Substitutions in a minibinder against a PadR family regulator

The target was a PadR family transcriptional regulator from Gammaproteobacteria.

Target sequence: MSLRHAILTLLATEPASGYDIVRHFKQSLGYFWNAKHQQVYQELRRLSDEGWLEYAEQAQADKPDKKIYSISPGGRAELKRWLAEPVPPNKLNDALLVKLYAGALAEPDNLCEEMARHRATHIATLDSLLEIERRYLALPPTEQVQQRLPYLTLRRGIIGEQAWLAWADEVEPELAARTLS

Starting binder sequence: MNYFDLFMSYLEEAAKRGWKNEDDVVDDIMEAKDRIEKRIREETDLSDDEIEELIDELFDEVYDARMGEDFE

The two are predicted to dock like this:
Amino acid sequence: MSLRHAILTLLATEPASGYDIVRHFKQSLGYFWNAKHQQVYQELRRLSDEGWLEYAEQAQADKPDKKIYSISPGGRAELKRWLAEPVPPNKLNDALLVKLYAGALAEPDNLCEEMARHRATHIATLDSLLEIERRYLALPPTEQVQQRLPYLTLRRGIIGEQAWLAWADEVEPELAARTLS
Amino acid sequence: MNYFDLFMSYLEEAAKRGWKNEDDVVDDIMEAKDRIEKRIREETDLSDDEIEELIDELFDEVYDARMGEDFE
């Protein structure tokens, strides 16, 4: 999945400013698509130059005008083409797993500290995703049906974080036993 | 050195020309970013990866300071 197709997907639903697009990445797509402000704005300019986006300026009081992007007919055709292409499953590369695999080569105290840092991050991420889920579950039924597939991407994230934490519960006692040796 | 404050000061100079739209703001942020990156490379021993992460954080903070209001 590429950044350009994520942007086209968001804009196919409704026009938005660059700020709104970044906020969507932080609030709803952030689990599986992390994009920085700089990357989003660079891609918006590229997509506009390629004719896949159009924009209009919207005046604001006491602020610079914002650009409101919308998907063009060419952008819709590219999104449709891309949606029809197969994607391979992602491959897992995880430095934490390599450190654990190293076993006795690593200091057990260092591994314990690394696990604690990762657990804290995963708990915070899970809490954020659960709050987004609560907002979805509070929507009217017709909106829940309309947003069901986007919601299922959030469910994948929630389940993934829960599985990571369950795995961590298996790892941390083993590491603790080694620090006592 | 407080690089956020320096970044913001560069933008205050650029803002004197007047910003009509988001593109003007982002262009000036990008130019100021390049100036800040040079200062960080001259004043610190940070690696390329560490500099990239610091710049990305500064960019986000600066952009939110200039453009971070409700768009709903």

Each effect reported here was computed from a predicted structure of the interface, and nothing was measured.

The first design carried D60L/Y63V and was predicted to bind more strongly than the starting binder. Both positions lay in the binder's third helix. L60 gave up the aspartate's hydrogen bond to target H37 but rested against H37 and K26. Binder Y63 had touched target Y19, H37 and Y41 and hydrogen-bonded to Y41, whereas the smaller valine reached only Y19. Binder D56 traded a salt bridge with target K36 for hydrogen bonds to H37, so a resettling of the helix may have outweighed the losses. Neither substitution could be credited alone, and the pair became the working design.

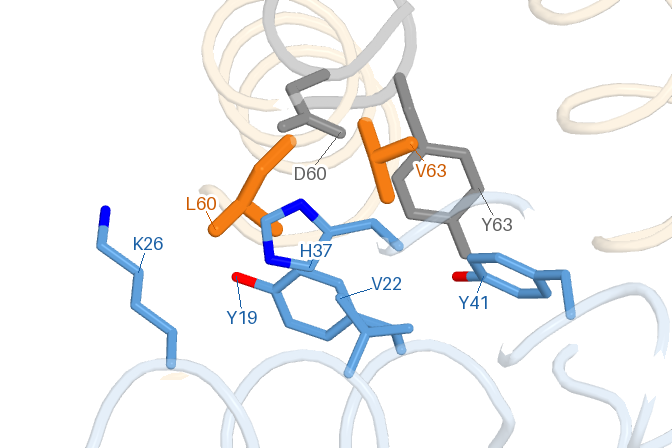
D60L and Y63V near target Y19, K26, H37 and Y41, with old side chains in gray, new ones in orange and target residues in blue. Here and below, any dashes link polar atoms that lie close in one sampled model; the discussion ignores those that don't recur across predictions.

D64N had no appreciable effect on predicted binding. At this third-helix position, aspartate and asparagine both lay against target Y19 and hydrogen-bonded to it, suggesting that the contact did not need a charge. D64 was retained.

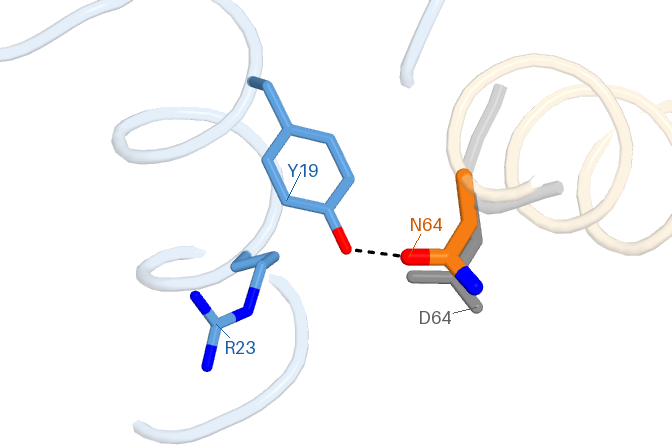
D64N beside target Y19 and R23.

K20Y/D64F was expected to leave the binder less able to bind than the working design. Binder loop residue 20 held target D65 through a bond between backbones, which tyrosine preserved. F64 still touched target Y19 but could not hydrogen-bond to it. That loss was a plausible cause, although K20Y may have contributed, and both were dropped.

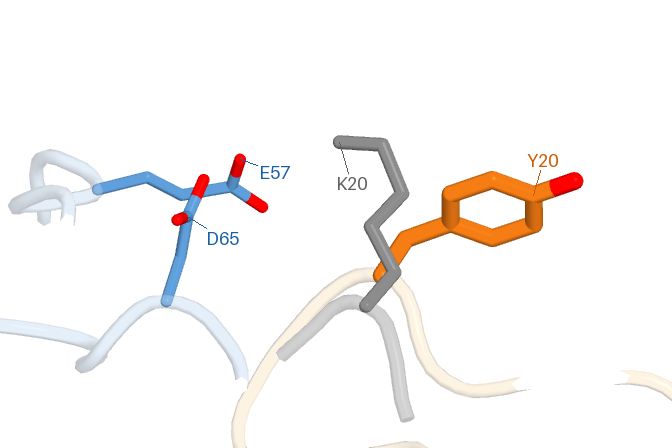
K20Y beside target E57 and D65.

When M30H/F59L was assessed, it was predicted to bind far less strongly than the working design. Binder M30, in the second helix, had rested on target Q38, and F59, in the third, on H37, Q38 and Y41. The variant could not be placed reliably, so its contacts were unknown. A more polar residue at 30 and a smaller one at 59 may have loosened this shared patch. The pair was discarded.

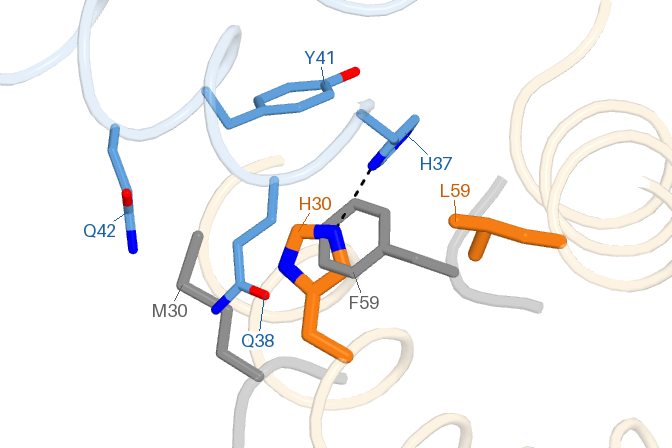
M30H and F59L with target H37, Q38, Y41 and Q42.

D70N left predicted binding about the same. Neither residue, near the end of the binder's third helix, made a lasting contact with the target, which fitted the indifference to charge. The working design did not change.

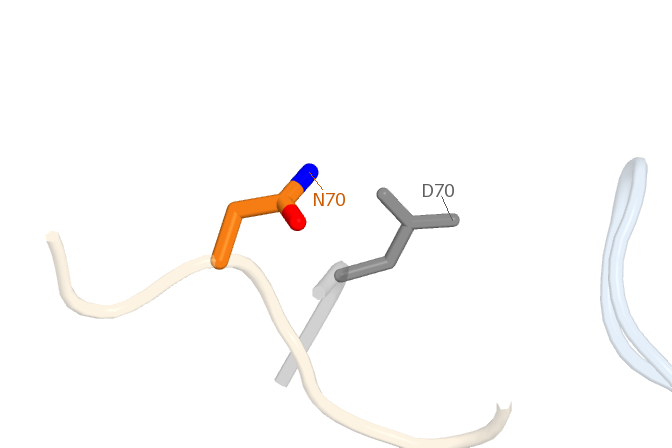
D70N, with the old binder overlaid on the new pose and no target residue near enough to draw.

L60D/E72D was expected to make the binder better able to bind the target. The restored D60 lost leucine's contact with target K26 but hydrogen-bonded to the backbone of H37. At the binder's C-terminus, E72 had had no consistent partner in the working design, while D72 touched target Y19 and formed a salt bridge with R23. Binder V63 also reached target H37 and Y41, and binder E22 exchanged its contacts with Y41 for a bond to the backbone of target G18. Both substitutions were carried forward. Opposite changes at position 60 had now each appeared in an improved design, a reminder that a pair's result says little about either member.

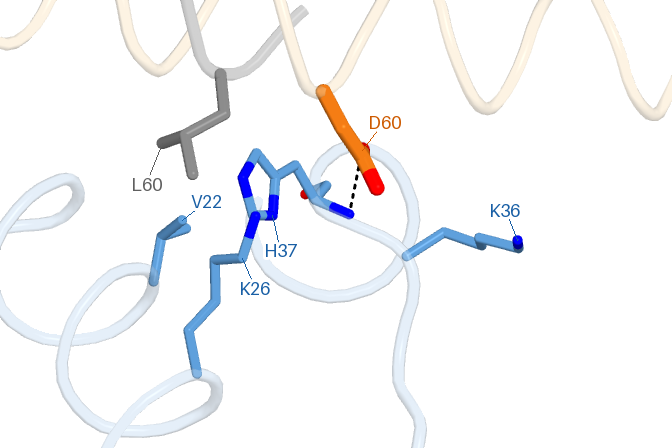
L60D among target V22, K26, K36 and H37.

The D70R/F71L design was computed to bind less strongly than the working design. By now, binder D70 touched target P64 and bonded through its backbone to Q60, while binder F71 lay against target Y19, P64 and K66. Neither replacement held a stable contact, and binder E22 lost hydrogen bonds to the target backbone. Removing the aromatic ring, or adding a positive charge near target lysines, may have released the end of the helix. Neither was kept.

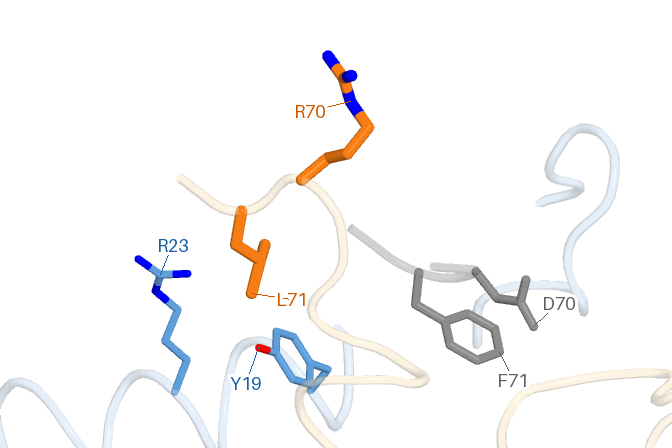
D70R and F71L near target Y19 and R23, with the old binder overlaid on the new pose.

M30F improved predicted binding. Methionine had touched only target Q38, whereas phenylalanine extended from the second helix across Q38, Y41 and Q42. A broad, rigid ring probably covered the tyrosine and the two glutamines better than a thin, flexible chain. Because it was made alone, this substitution could be credited with the gain, and it joined the working design.

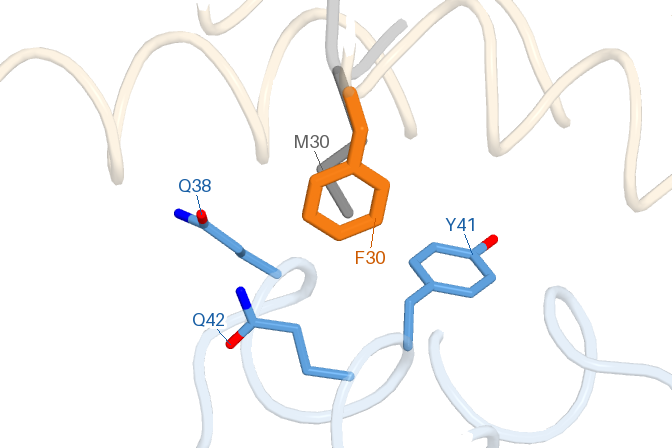
M30F against target Q38, Y41 and Q42.

N21M/M67Y was predicted to leave the binder far less able to bind. Binder N21, in the loop before the second helix, had hydrogen-bonded to target E57 and touched D65, while M67, in the third helix, had rested on target Y19. No dependable arrangement of the complex emerged. Methionine lacks asparagine's hydrogen-bonding amide, and tyrosine may have been too bulky at 67, so either could have been responsible. Both were set aside.

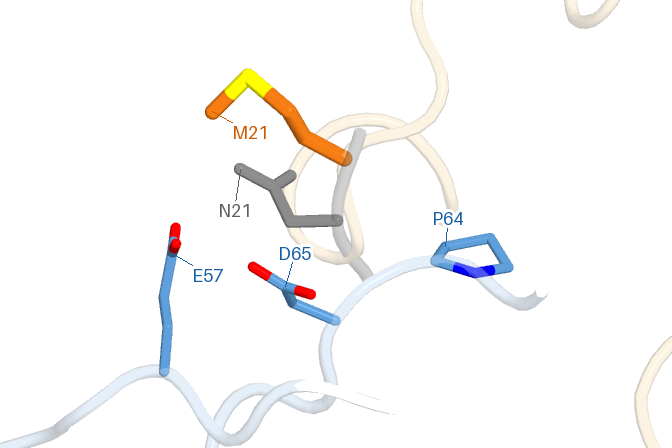
N21M near target E57, P64 and D65, with the variant overlaid on the earlier design's pose.

For E22A/F30R, modelled binding was far weaker than for the working design. Binder E22, at the start of the second helix, had hydrogen-bonded to the backbones of target Y19, D65 and K67 and leaned on K66. Binder F30 had covered target Q38, Y41 and Q42. The variant's position on the target was too uncertain to give contacts. Alanine removed a carboxylate and arginine replaced a nonpolar ring with a charge, so two footholds may have gone at once. The working design stood.

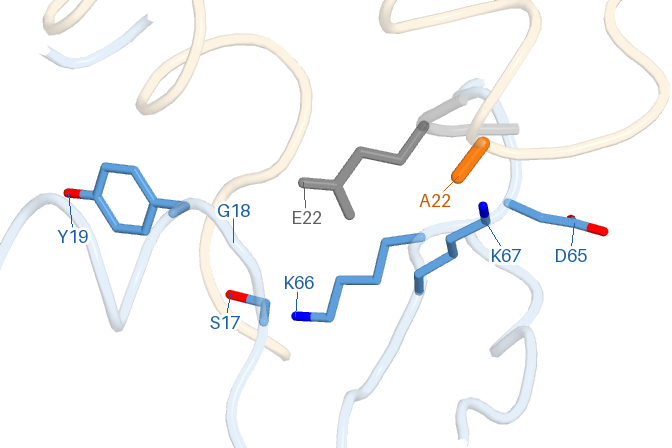
E22A near target G18, Y19, D65, K66 and K67.

D60H greatly weakened predicted binding. Aspartate had bonded to the backbone of target H37, while histidine touched and hydrogen-bonded to both K26 and H37. Elsewhere, binder D23 and D56 gained hydrogen bonds, but binder D64 lost a salt bridge with target K26, V63 its contact with H37, and E22 its bond to the Y19 backbone. The ring may have displaced its neighbours, though the contacts did not clearly explain so large a drop. D60 stayed.

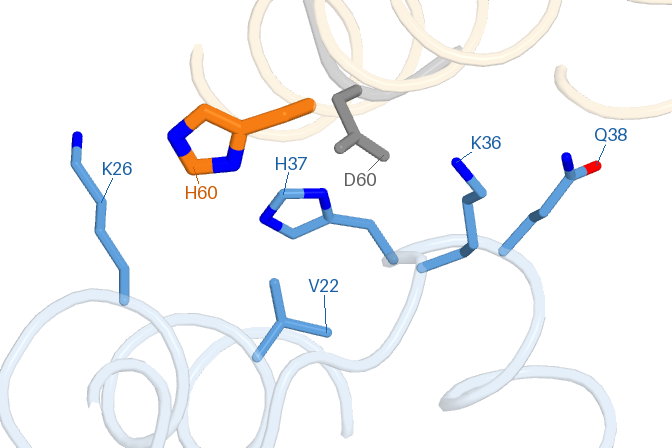
D60H among target K26, K36, H37 and Q38.

E22R/E69L was expected to make the binder much less able to bind the target. Binder E69, in the third helix, had only grazed target K63, whereas E22 had been closely engaged with the target backbone. The variant had no reliable placement. Arginine is long and positive and cannot accept hydrogen bonds from backbone amides as glutamate does, making E22R the likelier cause, though it was not tested alone. The pair was rejected.

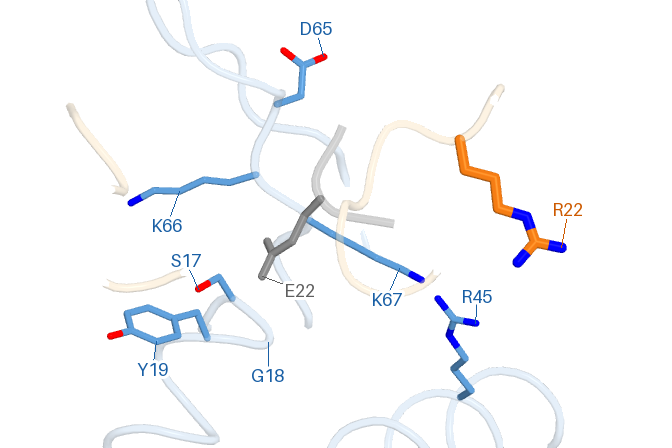
E22R near target Y19, R45, D65 and K67, with the variant overlaid on the earlier design's pose.

The E22D/E69L design was predicted to bind far less strongly than the working design. D22 kept the contacts with target D65, K66 and K67 but lost the bond to the Y19 backbone, perhaps because it was one methylene shorter. L69 found no regular partner, and despite some new contacts elsewhere, binder D70 let go of target Q60 and P64. Reach at position 22 may have mattered as well as charge, but E69L was shared with the previous design and could have harmed both. Neither substitution was adopted.

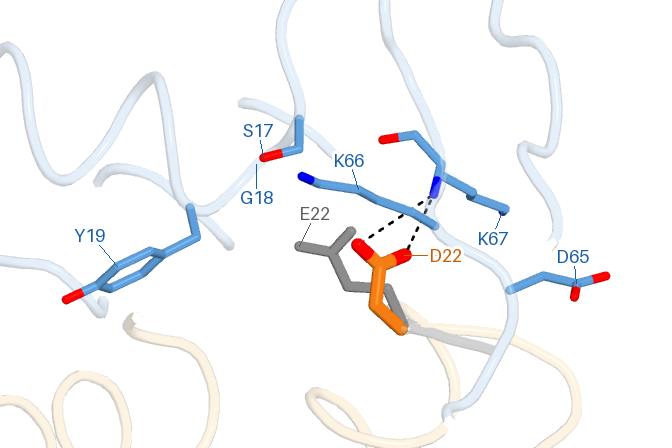
E22D near target G18, Y19, D65, K66 and K67.

G68P/D70L strengthened predicted binding. Near the end of the third helix, glycine had only brushed target Y19, whereas proline's ring settled against it. L70 kept the backbone bond to target Q60 and the contact with P64, a nonpolar partner that plausibly suited leucine better than aspartate. The backbone of binder F71 also gained a hydrogen bond to target K66. Better packing or a stiffer chain could have helped, and the two substitutions entered the working design with their shares unresolved.

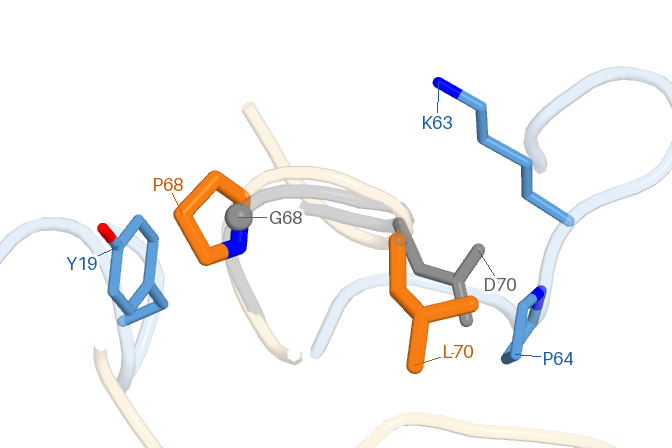
G68P and D70L with target Y19, K63 and P64.

E57D/V63H was expected to leave the binder about as able to bind as before. In the third helix, binder D57 formed a salt bridge with target K36 where the glutamate had made no lasting contact. H63 kept valine's contacts with target Y19, H37 and Y41, reached V22 and hydrogen-bonded to Y41, while binder F59 lost touch with Y41. That loss, or the cost of burying a polar ring, may have offset the additions. The pair was not kept.

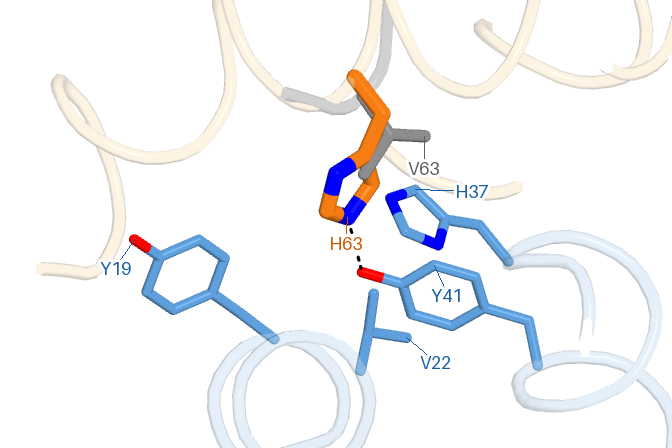
V63H among target Y19, V22, H37 and Y41.

The D56S design was computed to bind about as strongly as the working design. Binder D56, in the third helix, had lain against target K36 and hydrogen-bonded to Q38, while serine only skimmed K36. Those contacts apparently added little, perhaps because water could replace them. D56 remained.

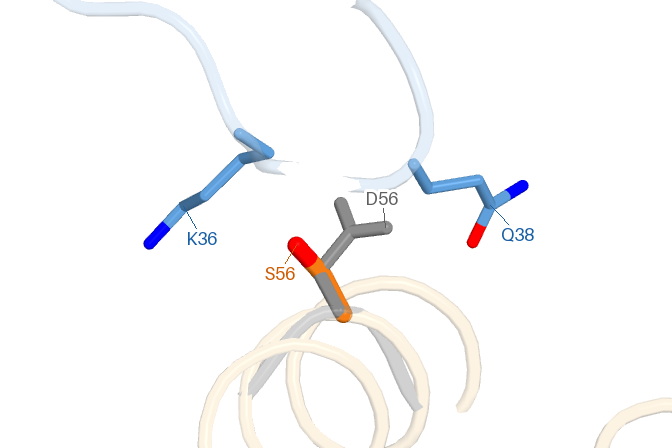
D56S beside target K36 and Q38.

The best design overall carried M30F/Y63V/G68P/D70L/E72D. It was predicted to bind far more strongly than the starting binder, with a confidently modelled interface.

Final binder sequence: MNYFDLFMSYLEEAAKRGWKNEDDVVDDIFEAKDRIEKRIREETDLSDDEIEELIDELFDEVVDARMPELFD

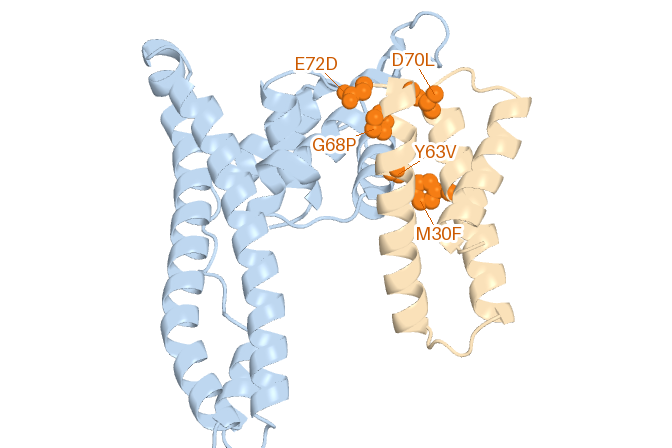
The final complex, with the target in pale blue, the binder in pale orange and side chains that differ from the start as orange spheres.

Taken together, the predictions favored a binder with a polar anchor around the start of its second helix: N21 against target E57, a full-length glutamate at 22 reaching the backbones of target G18, Y19 and K67, and D23 and D27, never varied, paired with target R45. They favored aromatic rings at binder 30 and 59 over target Q38 and Y41, with the clearest evidence for F30. Binder D60 suited target H37, and binder D64 and D72 met target K26 and R23, respectively. Nonpolar V63, M67, P68, L70 and F71 on the binder covered target Y19 and P64, though histidine was tolerated at 63 alongside E57D, as was serine at 56.

The predictions argued most directly against histidine at binder position 60. On the less certain evidence of paired substitutions, they also disfavored shortening E22 or reversing its charge, giving up the rings at 30, 59 or 71, and replacing the polar side chains at 21 or 64 with nonpolar ones.